Minibinder mutants against a bacterial NIPSNAP family protein

The target is a NIPSNAP family protein from Bacteria: MIYDMRTYDIAMGKTPEYMEAVREIALPVRETYGIKLAGWYYTDIGALNKVVHIWAYRDFAHFEEAREAFRTDERWVNDYVPRVKGIILRQENQIMRASDFFESILMASDKTECEAEEAGPEDTDSGTDDVDKADTDSADAEEADAGEEAAESS

The starting minibinder, 92 residues long and the first reference, is: SIPNPLMFILRLLFEAKESGELDESVAISFRIYDDFHENPEEFTVIAENKNGVKKELTRKDKKFSYEGGKPVSSKEELKKLVKKMIEDLKKN

Every structure and every effect on binding described here comes from a structure prediction model, not from a laboratory test.

What happens when the reference takes M7A + F30V, the first in helix 1 and the second in strand 1? The mutant is predicted to impair binding greatly, so the reference stays. In the reference, M7 packs on the target's F60, F63 and E64, while F30 packs on N93 and I95 and pairs with N93 backbone to backbone. The model settles on no reliable pose for the mutant, so its new contacts cannot be read. Both mutations shrink a hydrophobic side chain, which probably costs packing, but the pair does not show which one matters more.

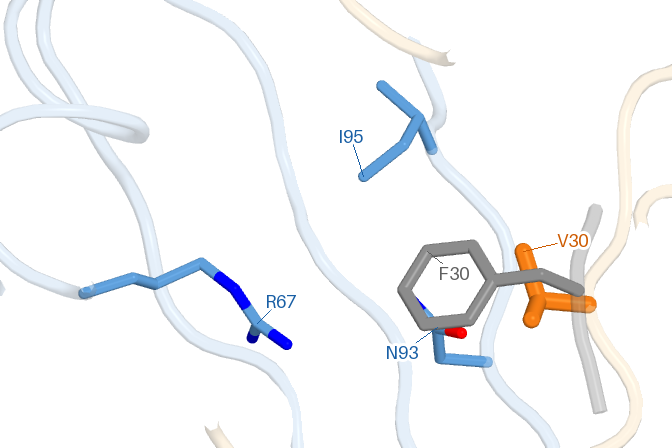
Close-up of F30V, with the old side chain in gray, the new one in orange and the target's R67, N93 and I95 in blue. Here and below, any dashes link polar atoms that lie close in one sampled model; only those that persist from model to model count as bonds in the text.

Suppose D35E + F36L are made together in the loop after strand 1. What then? Binding is expected to stay about the same, and the reference is kept. D35 only grazes the target's E148, E149 and E152, and E35 only grazes K85 and G86 in a shifted pose. F36 packs on the target's I88, whereas L36 holds no lasting contact. The packing on I88 perhaps contributes little in this design.

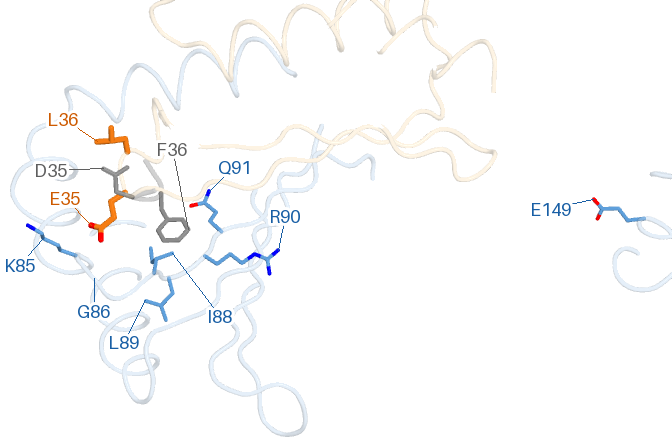
Close-up of D35E and F36L beside target residues including K85, G86, I88 and Q91.

Does the same loop position accept a charge, as in F36K? This mutant too is predicted to leave binding roughly unchanged, and it is not carried forward. K36 gives up the packing of F36 on the target's I88 and finds no steady partner in return. Since this mutation stands alone, it supports the inference that the reference leans only lightly on F36.

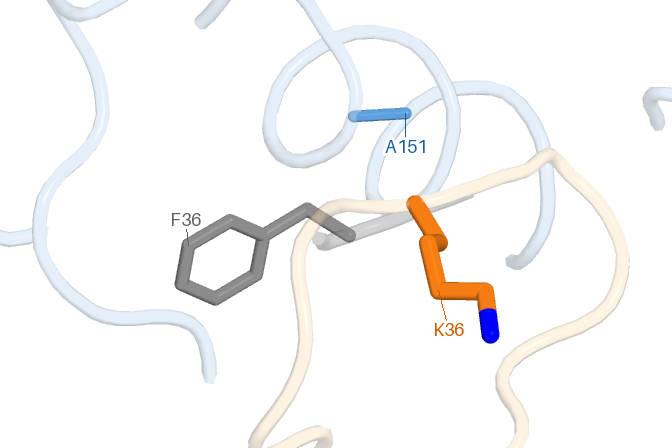
Close-up of F36K, with the old binder laid onto the new pose and the target's A151 drawn.

Now take F14W in helix 1 + H37D in the loop. How does the pair fare? It is predicted to improve binding, and both mutations enter the new reference. F14 packs on the target's F60; W14 packs on F60, I2 and R97. H37 packs on the target's E152, but D37 forms salt bridges with R6 and R67, hydrogen bonds to Q91, and makes a hydrogen bond to R67 through its own backbone. The pose also shifts. A larger aromatic ring and a negative charge among arginines both look favorable, though the pair does not divide the credit.

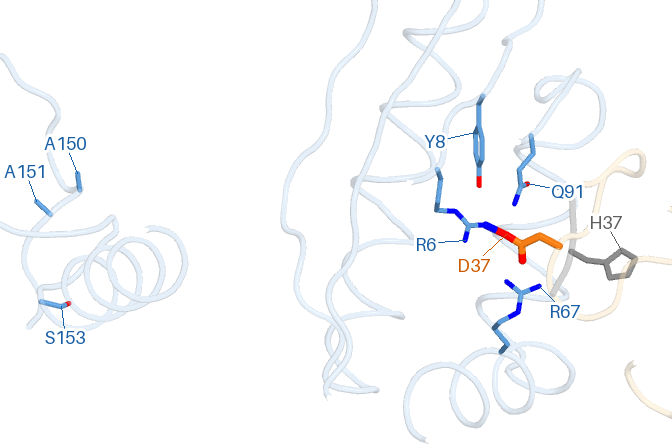
Close-up of H37D, with target residues including R6, R67 and Q91.

What does A27S, a small change in strand 1, do on its own? It is predicted to boost binding, and S27 joins the reference. Neither A27 nor S27 has a steady contact with the target, so the gain has no direct explanation. Elsewhere, F36 now packs on the target's I88 and Q91 and E38 gains a salt bridge with R6, while D37 loses its salt bridges with R6 and R67 and its backbone hydrogen bond to R67. These exchanges accompany the result without accounting for it.

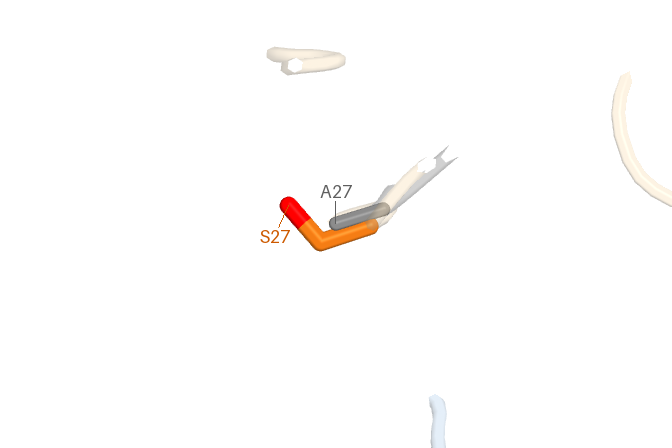
Close-up of A27S, where no target residue is close enough to be drawn.

Next come neighbors in strand 1: what should one expect of F30Y + R31E? The mutant is predicted to impair binding, and the reference stands. Y30 keeps the packing on the target's N93 and I95 and the backbone pairing with N93, and adds hydrogen bonds to R67 and N93. R31 has a salt bridge with the target's E92 and lies near the like-charged R90; E31 reverses this, bridging to R90 but sitting close to E92. That new repulsion may be the cost, although the two mutations are not separated.

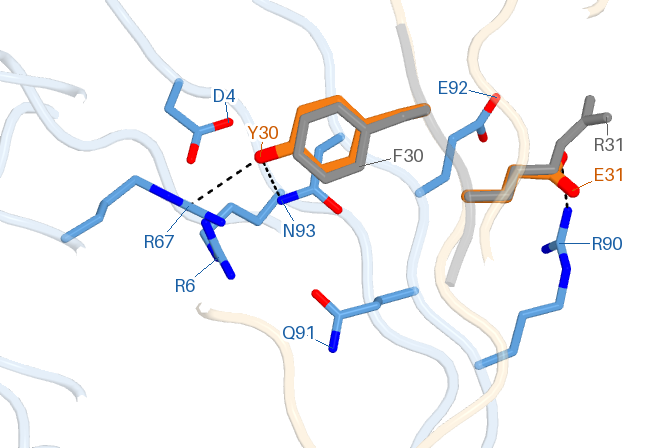
Close-up of F30Y and R31E, with target residues including R67, R90, E92 and N93.

Can strand position 30 carry a positive charge, in L6F + F30R? This mutant is expected to hurt binding badly, and neither mutation is kept. L6, in helix 1, only brushes the target's R67, and F6 only brushes N93. R30 keeps the backbone pairing with N93 and adds a hydrogen bond to it, but loses the packing on I95 and lies close to R6 and R67. Repulsion between these positive charges is a likely reason. The pose shifts as well, and L6F remains a possible contributor.

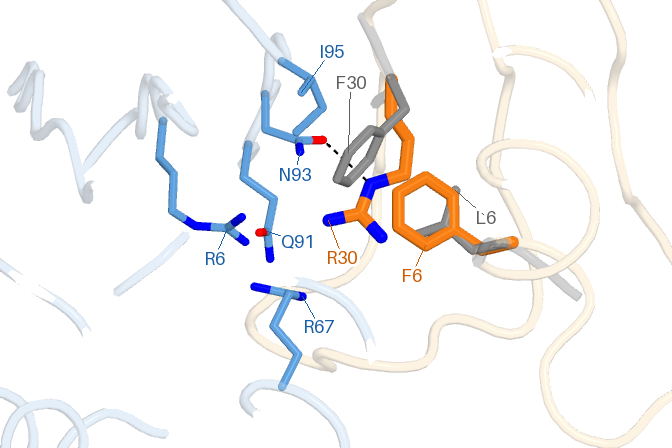
Close-up of F30R and L6F, with the target's R6, R67, Q91, N93 and I95.

How much does one carbon matter in E38D, made with E18N? The pair is predicted to diminish binding, and the reference does not change. E38, in the loop, forms salt bridges with the target's R6 and R67 and packs on R67, F70 and R71; D38 keeps only the packing on R71. Aspartate has the same charge but is shorter, so it probably fails to reach. E18, in helix 1, merely grazes R97, and N18 has no steady contact, so its share is unclear.

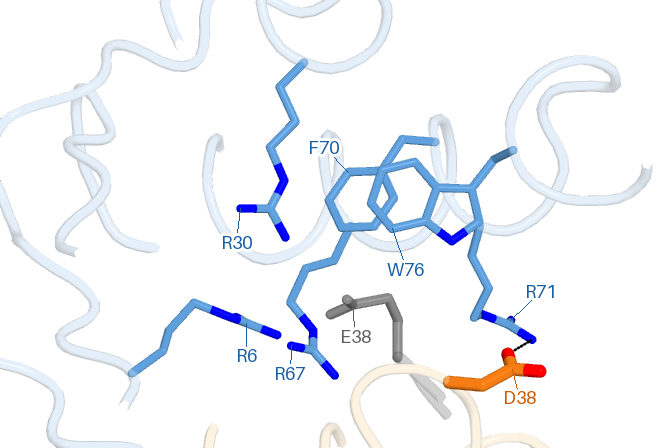
Close-up of E38D, with target residues including R6, R67, F70 and R71.

And if strand 1 takes two polar replacements, F30N + R31D? Binding is expected to suffer, so the reference is retained. N30 keeps the backbone pairing with the target's N93 and adds a hydrogen bond to it, but drops the packing on I95. D31 trades the salt bridge with E92 for one with R90 and now has E92's like charge nearby. Less hydrophobic packing and the new repulsion are both plausible costs, and the pair cannot rank them.

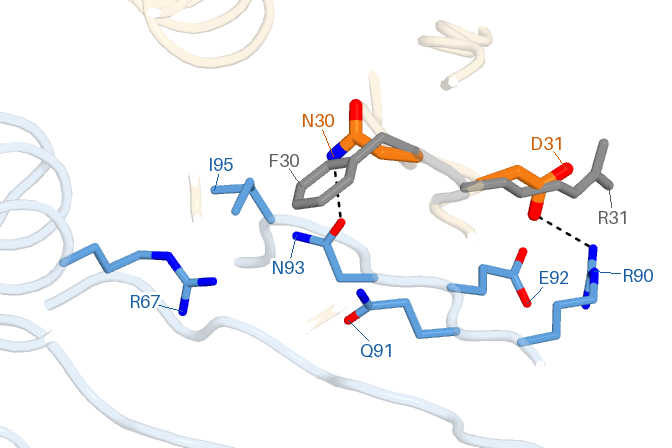
Close-up of F30N and R31D, with target residues including R90, E92, N93 and I95.

Would rings at both positions serve, as in F30H + E38Y? The mutant is predicted to impair binding greatly, and the reference remains. H30 hydrogen bonds to the target's N93 and keeps the backbone pairing there, but no longer packs on I95. Y38 packs on R67, F70, R71 and E149, yet the salt bridges of E38 with R6 and R67 are gone. Losing a negative charge beside two arginines is a likely reason, though H30 and a shifted pose may contribute.

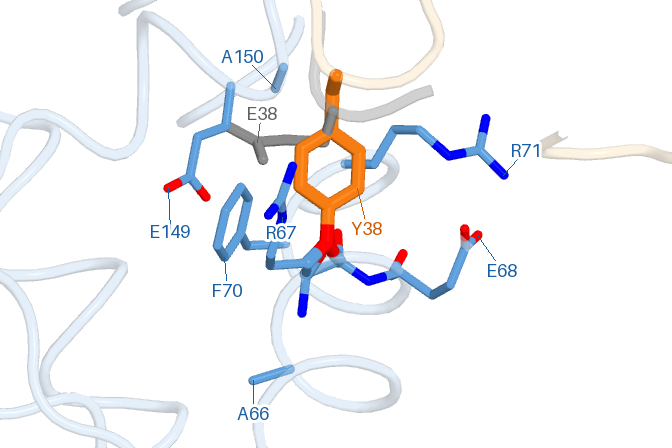
Close-up of E38Y, with target residues including R67, F70, R71 and E149.

Is one positive side chain as good as another, in R11K + E18R on helix 1? This mutant is predicted to diminish binding greatly and is set aside. K11 retains what R11 has, packing on the target's F60 and a salt bridge with E64. E18 lightly touches the target's R97, and R18 has no steady contact. The contacts therefore do not explain so large a loss; swapping a negative charge for a positive one near R97 is only a possible part of it.

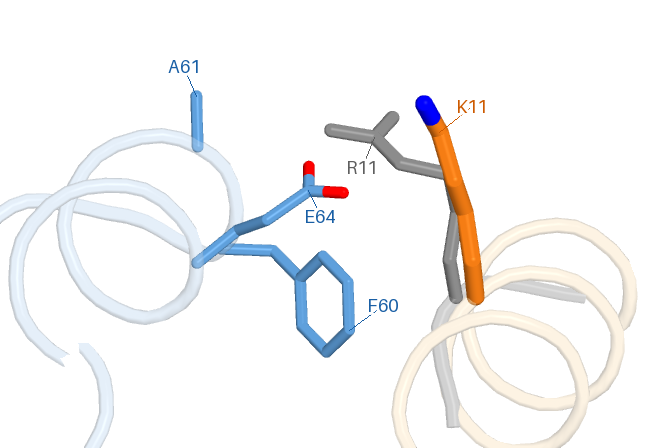
Close-up of R11K, with the target's F60, A61 and E64.

What if F30Y returns, this time with I32V in the same strand? The mutant is predicted to improve binding, and both mutations pass into the reference. Y30 hydrogen bonds to the target's R67 and N93, keeps the backbone pairing with N93, and gives up the packing on I95. V32 preserves I32's packing on Q91 and its backbone pairing there. The added polar contacts of tyrosine may help, but I32V is not isolated.

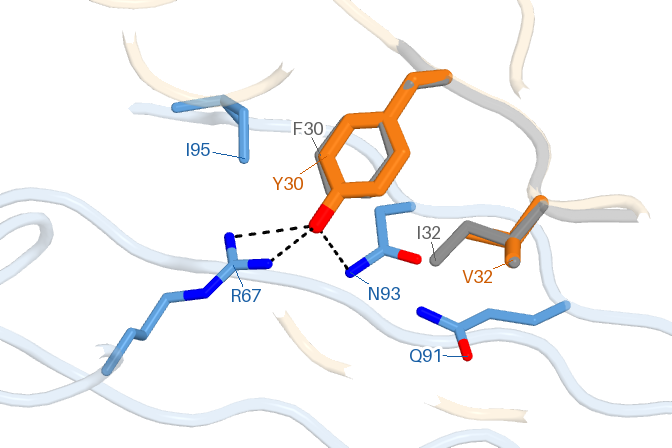
Close-up of F30Y and I32V, with the target's R67, Q91, N93 and I95.

Do changes outside the steady contacts matter, as in E15Q + Y33N? Binding is expected to be impaired, and the reference holds. E15, in helix 1, and Y33, in the loop after strand 1, have no lasting contact with the target; Q15 has none either, and N33 only skims L89 and R90. The pose shifts, L10 gains packing on I95, and R31 loses its salt bridge with E92. These changes do not clearly explain the result.

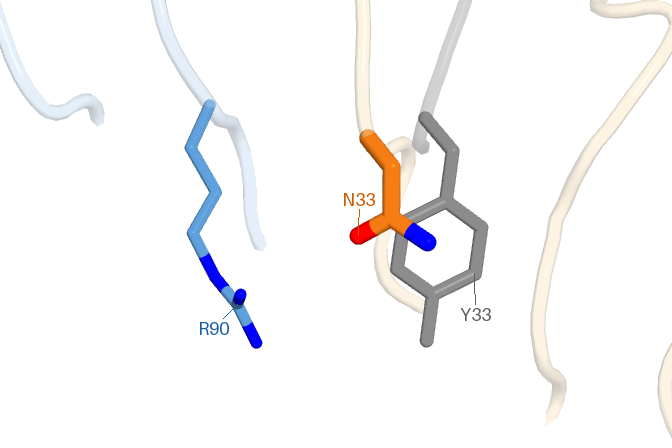
Close-up of Y33N, with the target's R90.

How does the binder's first turn of chain respond to S1G + I2P? The pair is predicted to diminish binding and is not adopted. None of the old or new residues has a steady contact with the target, so the interface offers no explanation.

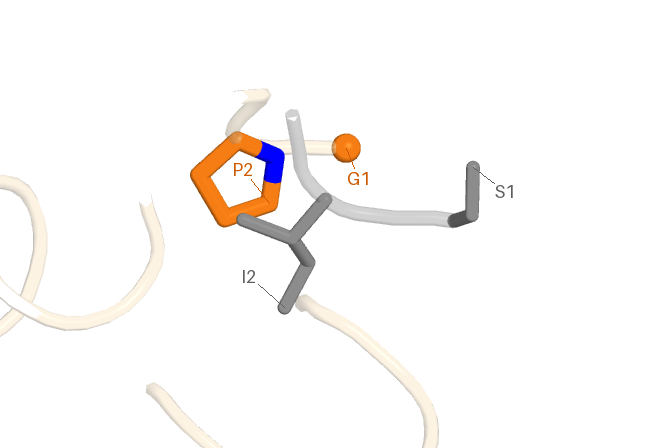
Close-up of I2P and S1G, where no target residue is close enough to be drawn.

Back in the loop, what follows from F36Y + N39G? The mutant is predicted to impair binding greatly, leaving the reference in place. F36 packs on the target's I88 and Q91, but Y36 only skims Q91. N39 packs on R71, and G39, with no side chain, makes no steady contact. Lost packing at both positions is a reasonable inference, with the shares unknown.

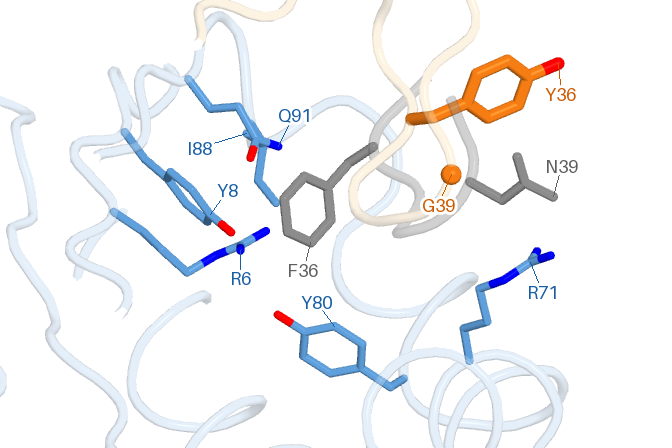
Close-up of F36Y and N39G, with target residues including R71, I88 and Q91.

Finally, how does Y33N do alongside K79E in helix 2? This pair is predicted to boost binding, and both mutations are carried forward. Neither position has a steady target contact before or after. E38 gains a hydrogen bond to the target's R67 through its backbone, while R31 loses its salt bridge with E92. The contacts do not settle why the balance is favorable.

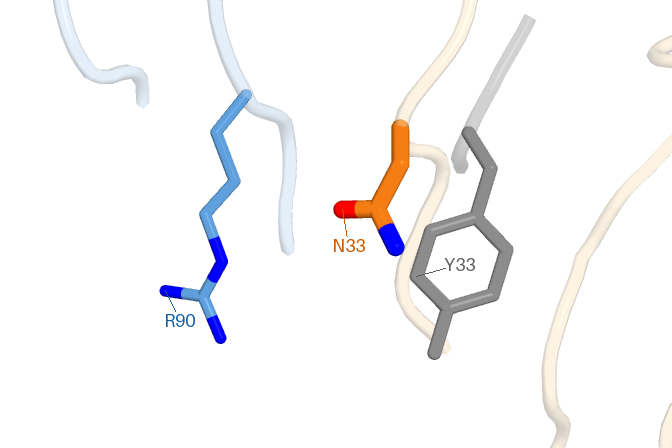
Close-up of Y33N, with the target's R90.

The last reference is the overall best, and it is predicted to bind far better than the starting design. It carries F14W + H37D + A27S + F30Y + I32V + Y33N + K79E: SIPNPLMFILRLLWEAKESGELDESVSISYRVNDDFDENPEEFTVIAENKNGVKKELTRKDKKFSYEGGKPVSSKEELEKLVKKMIEDLKKN

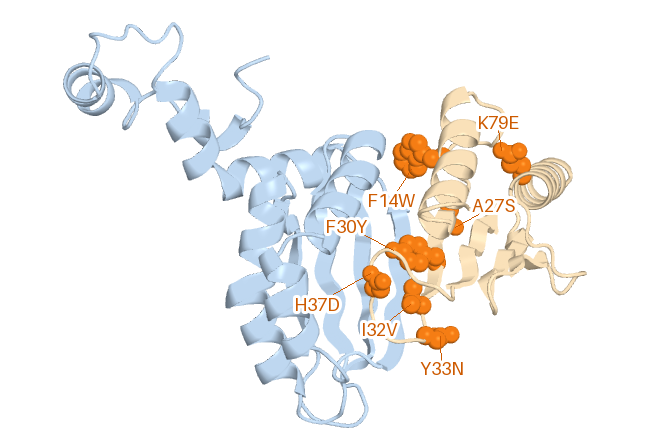
The whole final complex, with the target in pale blue, the binder in pale orange and the side chains that differ from the start as orange spheres.

What, then, does this target want from a binder? The predictions favor a hydrophobic helix face on the target's F60: M7 and L10 pack there, and a large aromatic W14 also reaches I2 and I95. R11 adds a salt bridge with E64. Beside it, strand 1 pairs with the target's strand from Q91 to I95 through I28, Y30 and V32. At position 30, tyrosine combines a ring with hydrogen bonds to R67 and N93; valine, arginine, asparagine and histidine all appear in weaker predicted mutants, though always with a partner mutation. Position 31 seems to suit arginine facing E92, since both acidic replacements come in mutants predicted to be worse.

The loop needs negative charge for the target's arginines: E38 for R6 and R67, and D37 for R71 in the final model. At position 38, the shorter aspartate and the uncharged tyrosine both accompany predicted losses. F36 is less clear, because leucine and lysine change little in the starting design, while tyrosine comes with a large predicted loss only alongside N39G. The predictions advise against positive charge close to R6 and R67, acidic side chains beside E92, and trimming the hydrophobic contacts. They also advise testing positions away from the interface, since A27S alone is expected to help without touching the target.